# Antibody substitutions against an acylphosphatase

Our target was an acylphosphatase from an Armatimonadota bacterium.

Target sequence: MSSIIYRATIVVIGRVQGVGFRYWTVAEVHALRLPVTGTVRNQADGSVEVVAESADRSAIEQLLARLATGPGLARVDAVHPIYESSVERRYTDFKVSF

Starting antibody Fv, numbered sequentially along each chain: VH: EVQLQQSGPELVKPGASVKISCKASGYDFIFIRVNWMKQSPEKSLEWIGEINPADGSTTDNQKFKAKATLTVDKSSSTAYMQLKSLTSEDSAVYYCARPRPPYWGQGTSVTVSS VL: DIVLTQSPASLAVSLGQRATISCRASESVQHDGIDYLQWYQQKPGQPPKVLIYAGKLRVSGVPARFSGSGSGTDFSLNIHPVEEDDIAMYFCQQNLQRPTTFGGGTKLEIK

Predicted starting complex, target first:
């Protein structure tokens, strides 16, 4: 019997590209030791998309709180999470994607 | 279903203060910055500042720093802007707004009459 | 501060024709290939409504007859075909640098 996996697709809006946001996100997941897999990428409209999967919903919520602040050079205007539960895990690590 | 509902029109005397409210509904208030704009009678738009509802931190347009104070009440999902030491030049329509997806409140008319 | 200059200040266009509104920025509003420029429509007695963001992307629900073009310092809003409902003021706004700033507006009328 598999654990329930939660997924959040999180869109971060602001001046968030070209400011180290993606690599900062990966560094935050590792520094906080979050049991989160997924990806972070730039989108064509200037936003950053983060997909986060975990059996631990609170780990996703911790990541969301960090994304609402962002790295020092970023300006975060809005964060829009969409949650799913009972999904099949897609990611084995947490990396930047393109 | 997203709403930013602003308090009603204000008619005030020079030197007074006014506090405009902006009640948010239909979304998670703490994840989206609230912006404030002034629109003068000649229709020009100016940005006053923004507030992060999560922690109350602000970024202010220096032009309005002595005029406007931005606050939030997380428990009521309401942002506030206080305007002080009002003069006739402060007569305008004031808007709160959230960025993308964009939504603007209906506006609050402030009239300063002598 | 980045100054946005709109032209013309007012414009009268026949129904079914094309309206073109220009916005010129005093310095580039582009960062990392993204233009931080929005277009607004404002009808009398109403708040402004965003039509276009990122210079050219339509907000969901905005009719395709509204289109944005340009990059960097020079931007245009096109309305084609112009309809009666398009009588309004139109503004550009940059959101690259604080303070975010607005153009002076363009009034669109029907001939």
């Amino acid at each position: 019997m598999s654990s329930i996996i939660y997924r959040a697709t999180i869109v971060v809006i602001g001046r968030v590209q070209g400011v180290g946001f993606r690599y900062w996100t990966v560094a935050e997941v590792h520094a906080l030791r979050l049991p989160v897999t997924g990806t972070v990428r730039n989108q064509a409209d200037g936003s950053v998309e983060v997909v986060a999967e975990s059996a631990d919903r609170s780990a996703i919520e911790q990541l969301l709180a960090r994304l609402a602040t962002g790295p020092g050079l970023a300006r975060v205007d809005a964060v829009h999470p969409i949650y799913e539960s009972s999904v099949e895990r897609r990611y084995t690590d947490f990396k930047v994607s393109f | 279903e997203v709403q930013l509902q602003q308090s009603g029109p204000e008619l005030v005397k020079p030197g007074a203060s006014v506090k405009i409210s902006c009640k948010a509904s239909g979304y998670d208030f703490i994840f989206i910055r609230v912006n404030w704009m002034k629109q003068s009678p000649e229709k020009s738009l100016e940005w006053i500042g923004e507030i992060n509802p999560a922690d109350g931190s602000t970024t202010d347009n220096q032009k309005f720093k002595a005029k406007a104070t931005l606050t939030v009440d997380k428990s009521s999902s309401t942002a506030y802007m206080q305007l002080k030491s009002l003069t006739s030049e402060d007569s305008a329509v004031y808007y709160c707004a959230r960025p993308r997806p964009p939504y603007w409140g209906q506006g609050t008319s402030v009239t300063v009459s002598s | 501060d980045i100054v946005l200059t709109q032209s013309p200040a007012s414009l009268a266009v026949s129904l079914g024709q094309r309206a073109t509104i220009s916005c010129r920025a005093s310095e580039s509003v582009q960062h990392d290939g993204i233009d931080y420029l929005q277009w607004y429509q404002q009808k009398p007695g109403q708040p402004p409504k965003v039509l276009i963001y990122a210079g050219k992307l339509r907000v969901s629900g905005v009719p395709a007859r509204f289109s944005g073009s340009g990059s960097g310092t020079d931007f245009s809003l096109n309305i084609h075909p112009v309809e009666e409902d398009d009588i309004a003021m139109y503004f550009c706004q940059q959101n690259l640098q604080r303070p975010t700033t607005f153009g002076g507006g363009t009034k669109l009328e029907i001939k």

Every structure and outcome here was computed, and none was tested experimentally.

## 1. Light 36 and 98

For light p.Tyr36Arg/p.Arg98Met, predicted binding strength shrank sharply against the parent, our best design so far. Light Tyr36 had rested against target Arg15, and light Arg98 had formed a salt bridge with target Asp77. No reliable pose emerged, so we could only suspect arginine repulsion or the loss of that bridge.

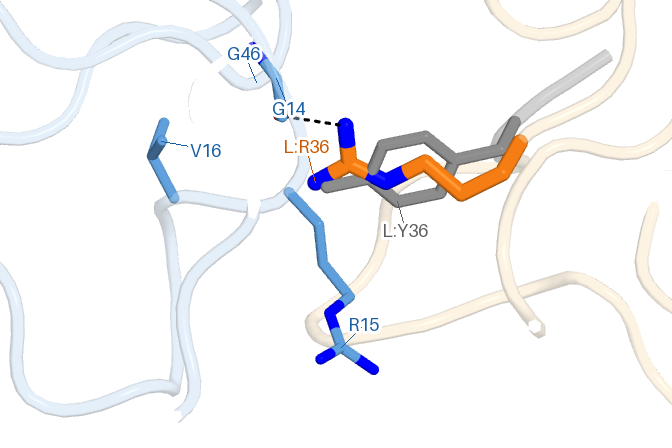
Light p.Tyr36Arg near target Arg15, with the old side chain gray, the new one orange and target residues blue. In every panel, a dashed line is a polar contact in that particular model; the text counts only contacts that most of the models share.

## 2. Heavy 99 and 100

Heavy p.Pro99Leu/p.Arg100Pro drew a prediction of much worse binding. In CDR-H3, Pro99 had touched target Asp77, while Arg100 lay against target Ile13 and paired with Asp45. The model could not place this variant with confidence; moving a proline may have reshaped the loop, besides removing a charge.

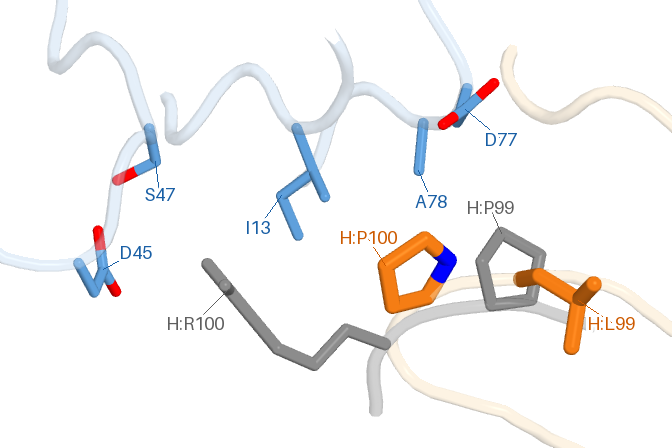
Heavy p.Pro99Leu/p.Arg100Pro near target Ile13, Asp45 and Asp77.

## 3. Heavy 33 and light 96

The heavy p.Arg33Phe/light p.Leu96Pro variant looked, in prediction, like a far worse binder than the parent. Heavy Arg33 had hydrogen-bonded to the target backbone at Val76 and Asp77, and the light Leu96 backbone to target Arg75. The new pose was uncertain, but phenylalanine lacks a side-chain donor and proline constrains the backbone.

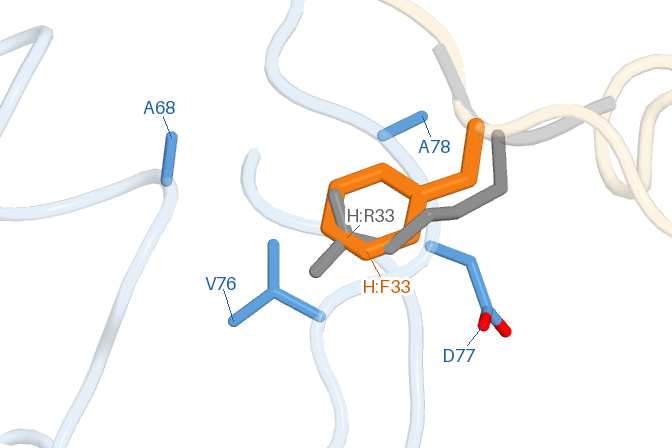
Heavy p.Arg33Phe near target Val76 and Asp77.

## 4. Light 96 and 98

For light p.Leu96Asp/p.Arg98Lys, computed affinity fell steeply. Light Asp96 gained a salt bridge to target Arg15, yet light Lys98 lost the one to target Asp77. Perhaps positive charge alone was insufficient there without arginine's reach.

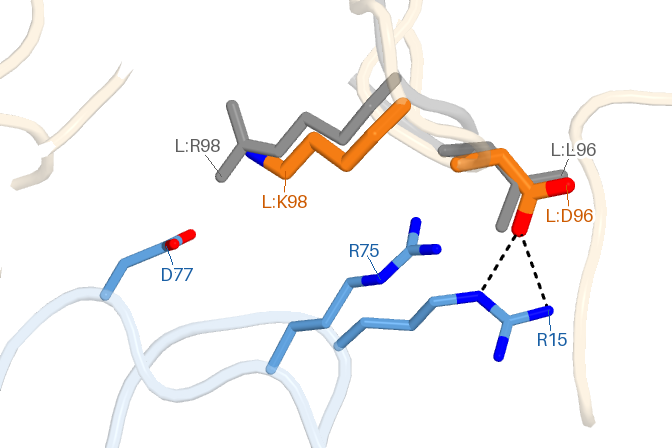
Light p.Leu96Asp/p.Arg98Lys near target Arg15, Arg75 and Asp77.

## 5. Heavy 31 and light 32

With heavy p.Phe31Thr/light p.Asp32Glu, the predicted verdict was much worse. Heavy Phe31 had covered target Leu64 and Val79, and light Asp32 had hydrogen-bonded to the target Gly18 backbone. No dependable pose resulted; threonine may have been too small and polar, or glutamate too long.

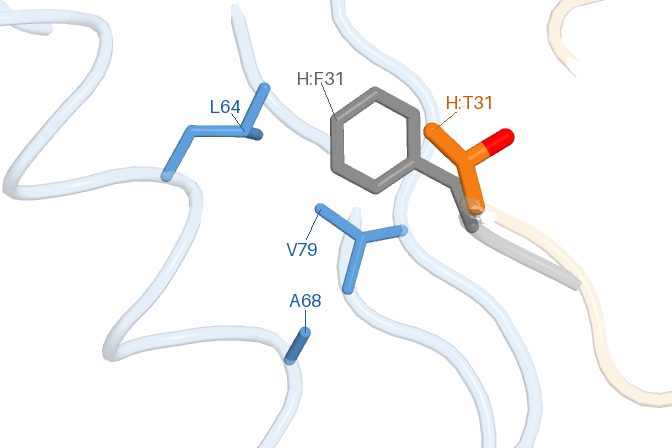
Heavy p.Phe31Thr near target Leu64 and Val79.

## 6. Heavy 31 and light 95

Heavy p.Phe31Leu/light p.Asn95Ser was modelled as a far weaker binder. Heavy Leu31 kept its backbone bond to target Val79 but traded packing against Leu64 and Val79 for Pro81. Light Ser95 preserved the backbone bond to target Arg75. These modest changes did not readily explain so large a drop.

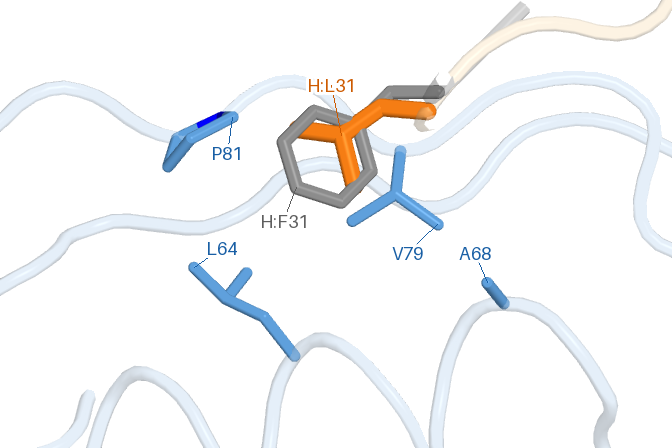
Heavy p.Phe31Leu near target Leu64, Val79 and Pro81.

## 7. Light 34 and 53

For light p.Ile34Met/p.Tyr53Met, expected binding strength dropped sharply. Light Ile34 had sat against target Gly46, and framework Tyr53 had grazed target Asp45. Flexible methionines may have supported this loop poorly, though there was no trustworthy pose to inspect.

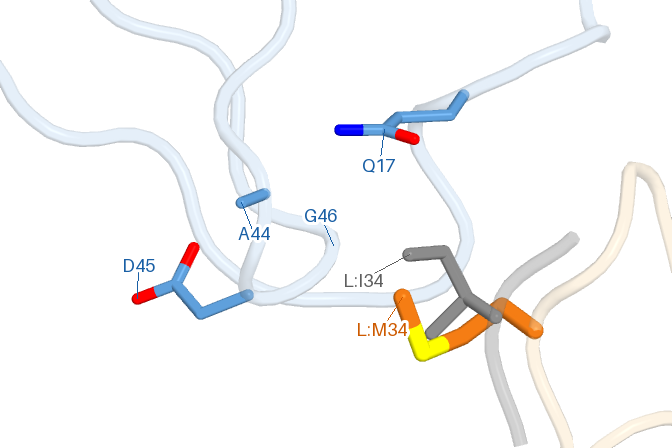
Light p.Ile34Met near target Asp45 and Gly46.

## 8. Heavy 32 and 33

Heavy p.Ile32Tyr/p.Arg33Lys earned a prediction of better binding and became the parent. Heavy Tyr32 still lay against target Ala78 and His80 and added a hydrogen bond to His80, while heavy Arg100 lost its backbone bond to that histidine. Heavy Lys33 retained the bonds to target Val76 and Asp77. Tyrosine's combination of ring and hydroxyl plausibly helped, but neither substitution was tested alone.

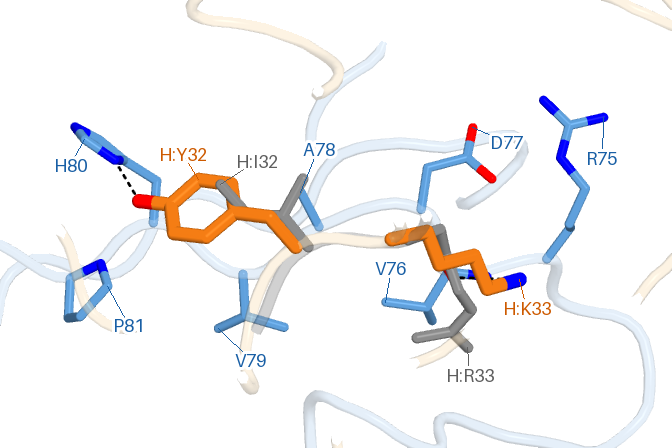
Heavy p.Ile32Tyr/p.Arg33Lys near target Val76, Asp77, Ala78 and His80.

## 9. Heavy 101 and light 98

In the model, heavy p.Pro101Tyr/light p.Arg98Glu looked much weaker than our new parent. Heavy Tyr101 gave up proline's contact with target His80. Light Glu98 still touched target Arg75 but, being acidic, could not pair with Asp77. Either loss could have mattered.

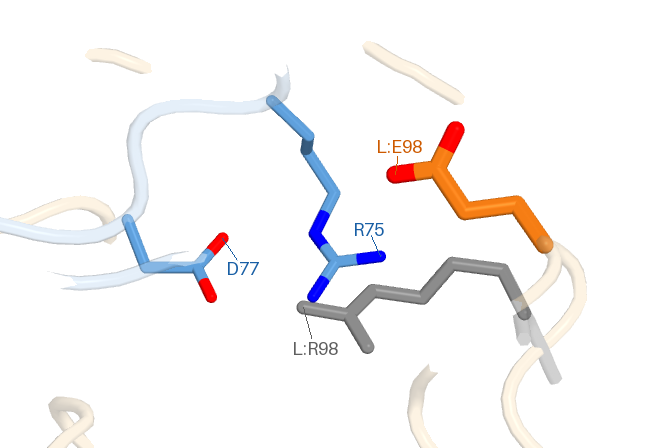
Light p.Arg98Glu near target Arg75 and Asp77.

## 10. Heavy 31 and 52

For heavy p.Phe31Leu/p.Asn52Phe, predicted binding strength grew, and we carried both forward as the parent. Heavy Leu31 now met target Leu64, Val79 and Pro81 together. Heavy Phe52 reached target Ala68, where asparagine had made no lasting contact, and heavy Lys33 gained a salt bridge to target Asp77, though it also neared Arg75. Broader hydrophobic coverage probably helped. Recall that this same leucine appeared in design 6, so its value may have depended on its company.

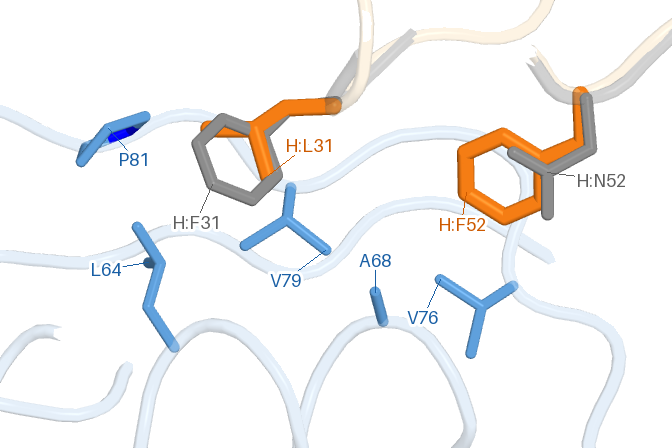
Heavy p.Phe31Leu/p.Asn52Phe near target Leu64, Ala68, Val79 and Pro81.

## 11. Heavy 55 and 100

For heavy p.Asp55Asn/p.Arg100Ala, the computed call was worse. Heavy position 55 made no consistent contact either way. Heavy Ala100 still touched target Ile13 but lost the salt bridge to Asp45, the likelier source of the decline.

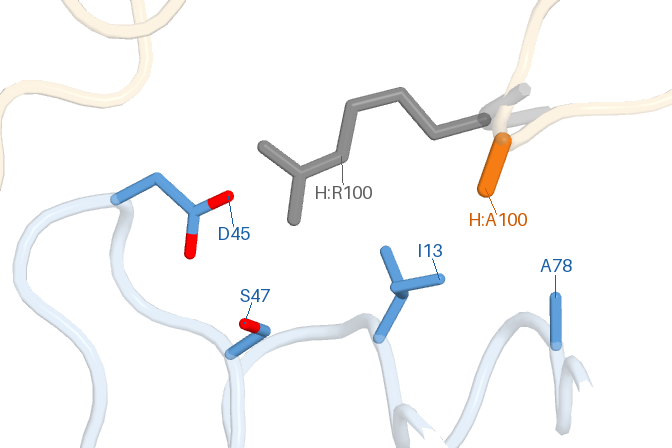
Heavy p.Arg100Ala near target Ile13 and Asp45.

## 12. Light 96 and 100

Light p.Leu96Asn/p.Thr100Leu looked neither better nor worse than the parent in predicted binding, so the parent stayed. Light Asn96 exchanged packing against target Arg15 for hydrogen bonds, apparently an even trade, and kept its backbone bond to Arg75. Light position 100 stayed out of steady contact.

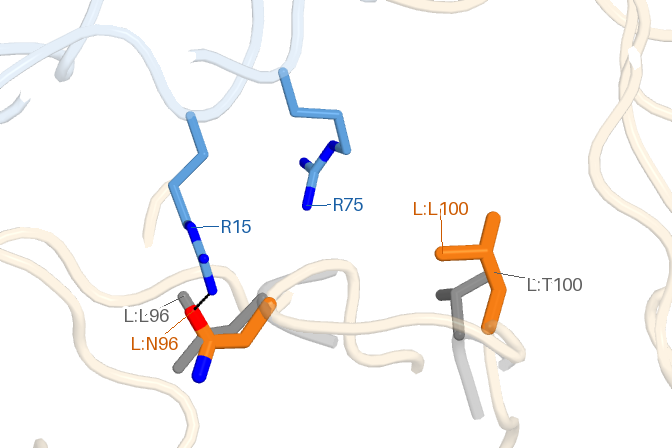
Light p.Leu96Asn/p.Thr100Leu with target Arg15 and Arg75.

## 13. Heavy 32 and light 32

For heavy p.Tyr32Arg/light p.Asp32Ser, modelled affinity shrank greatly. Heavy Arg32 kept only target Ala78, losing Val79 and His80, and heavy Pro101 also left His80. Light Ser32 merely brushed target Gly18, without aspartate's hydrogen bond. Both patches loosened, so we could not divide the blame.

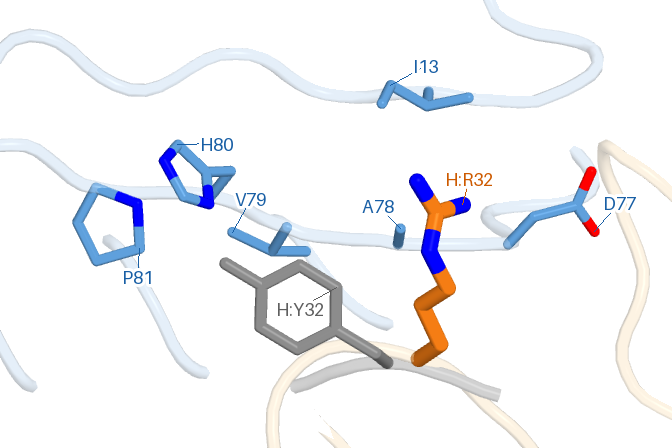
Heavy p.Tyr32Arg near target Ala78, Val79 and His80.

## 14. Heavy 55 and light 100

Heavy p.Asp55Asn/light p.Thr100Leu made no appreciable difference to predicted binding, and we kept the parent. Heavy Asn55 only skimmed target Thr69, and light Leu100 again found no steady partner. This strengthened the case that losing heavy Arg100 had hurt design 11.

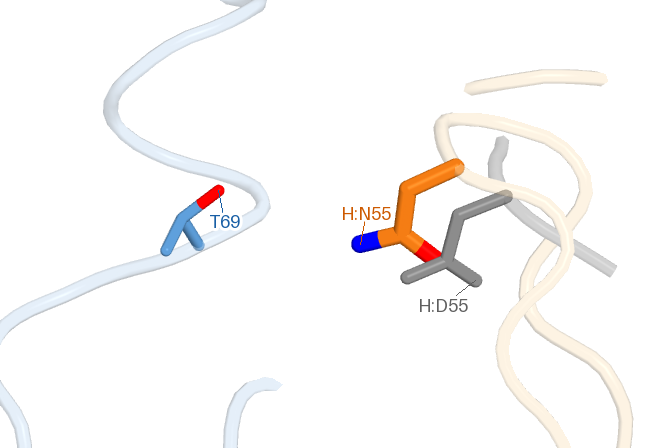
Heavy p.Asp55Asn near target Thr69.

## 15. Heavy 54 and light 96

The heavy p.Ala54Leu/light p.Leu96Asn variant was predicted to bind about as well as the parent, which remained. Heavy Leu54 newly grazed target Ala65 and Ala68, probably burying little surface. Light Asn96 again hydrogen-bonded to target Arg15, without evident benefit.

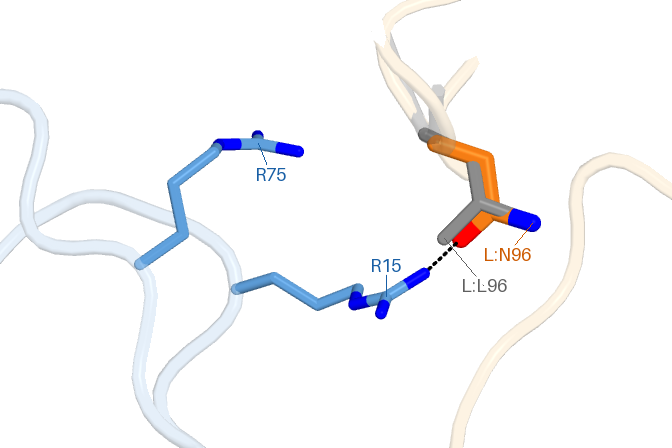
Light p.Leu96Asn near target Arg15 and Arg75.

## 16. Heavy 54 and light 32

For heavy p.Ala54Leu/light p.Asp32Asn, predicted binding strength held steady, and neither substitution was kept. Heavy Leu54 hardly reached target Ala68. Light Asn32 stayed against target Gln17 and Gly18, shifting its hydrogen bond from Gly18 to Gln17. Alongside the glutamate and serine designs, this hinted that size mattered more than charge here.

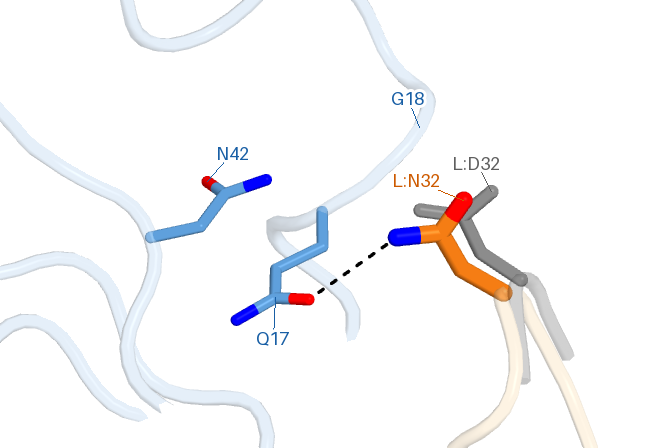
Light p.Asp32Asn near target Gln17 and Gly18.

## 17. Heavy 100 and light 98

Heavy p.Arg100His/light p.Arg98Asp came out far worse in predicted binding. Heavy His100 still touched target Ile13 but no longer paired with Asp45, light Asp98 lost hold of target Arg75 and Asp77, and heavy Pro101 left target His80. Removing both salt bridges was the likely cost.

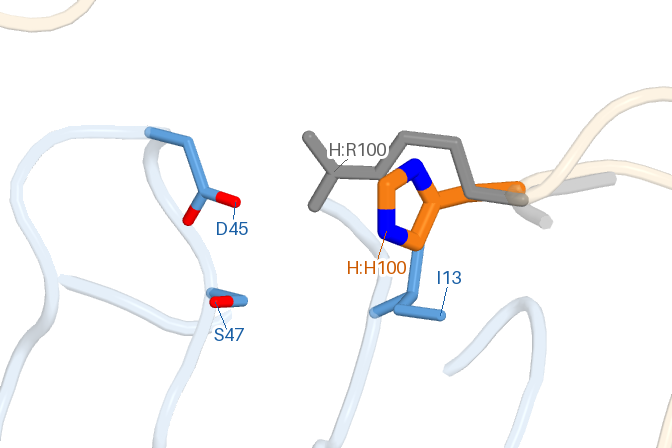
Heavy p.Arg100His near target Ile13 and Asp45.

## What the target wanted

That left design 10 as our best, with a confidently modelled interface and better predicted binding than the start. It carried heavy p.Phe31Leu/p.Ile32Tyr/p.Arg33Lys/p.Asn52Phe and an unchanged light chain.

Final sequence: VH: EVQLQQSGPELVKPGASVKISCKASGYDFILYKVNWMKQSPEKSLEWIGEIFPADGSTTDNQKFKAKATLTVDKSSSTAYMQLKSLTSEDSAVYYCARPRPPYWGQGTSVTVSS VL: DIVLTQSPASLAVSLGQRATISCRASESVQHDGIDYLQWYQQKPGQPPKVLIYAGKLRVSGVPARFSGSGSGTDFSLNIHPVEEDDIAMYFCQQNLQRPTTFGGGTKLEIK

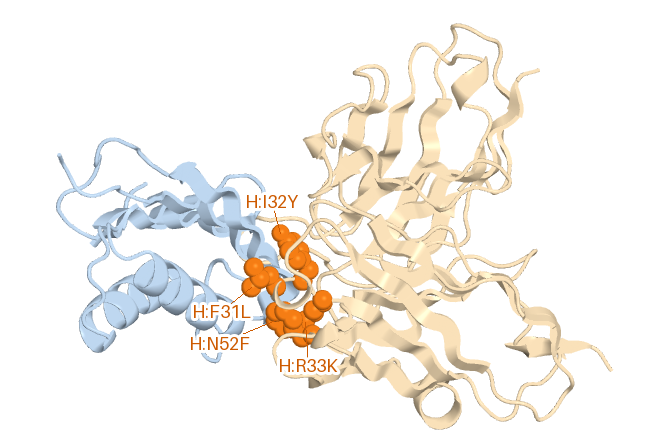
The final complex, with the target pale blue, the antibody pale orange and the substituted side chains as orange spheres.

So what did the predictions favor? On the heavy chain, they favored hydrophobic residues at 31 and 52 over target Leu64, Ala68, Val79 and Pro81, a tyrosine at 32 against target His80, and backbone pairing from 31 and 33 to the target strand at Val79 and Asp77.

They also favored long, basic side chains facing the target's aspartates: heavy Arg100 for Asp45, and heavy Lys33 and light Arg98 for Asp77. On the light chain, aspartate or asparagine suited position 32 beside target Gln17 and Gly18, while leucine or asparagine suited 96, whose backbone helped hold target Arg75.

Extra bulk at heavy 54 or light 100 brought no predicted gain. The changes to avoid were replacing heavy Arg100 or light Arg98 and, less certainly, disturbing the CDR-H3 prolines or light Ile34, Tyr36, Tyr53 and Asn95. Because substitutions always came in pairs, each of these preferences remained an inference.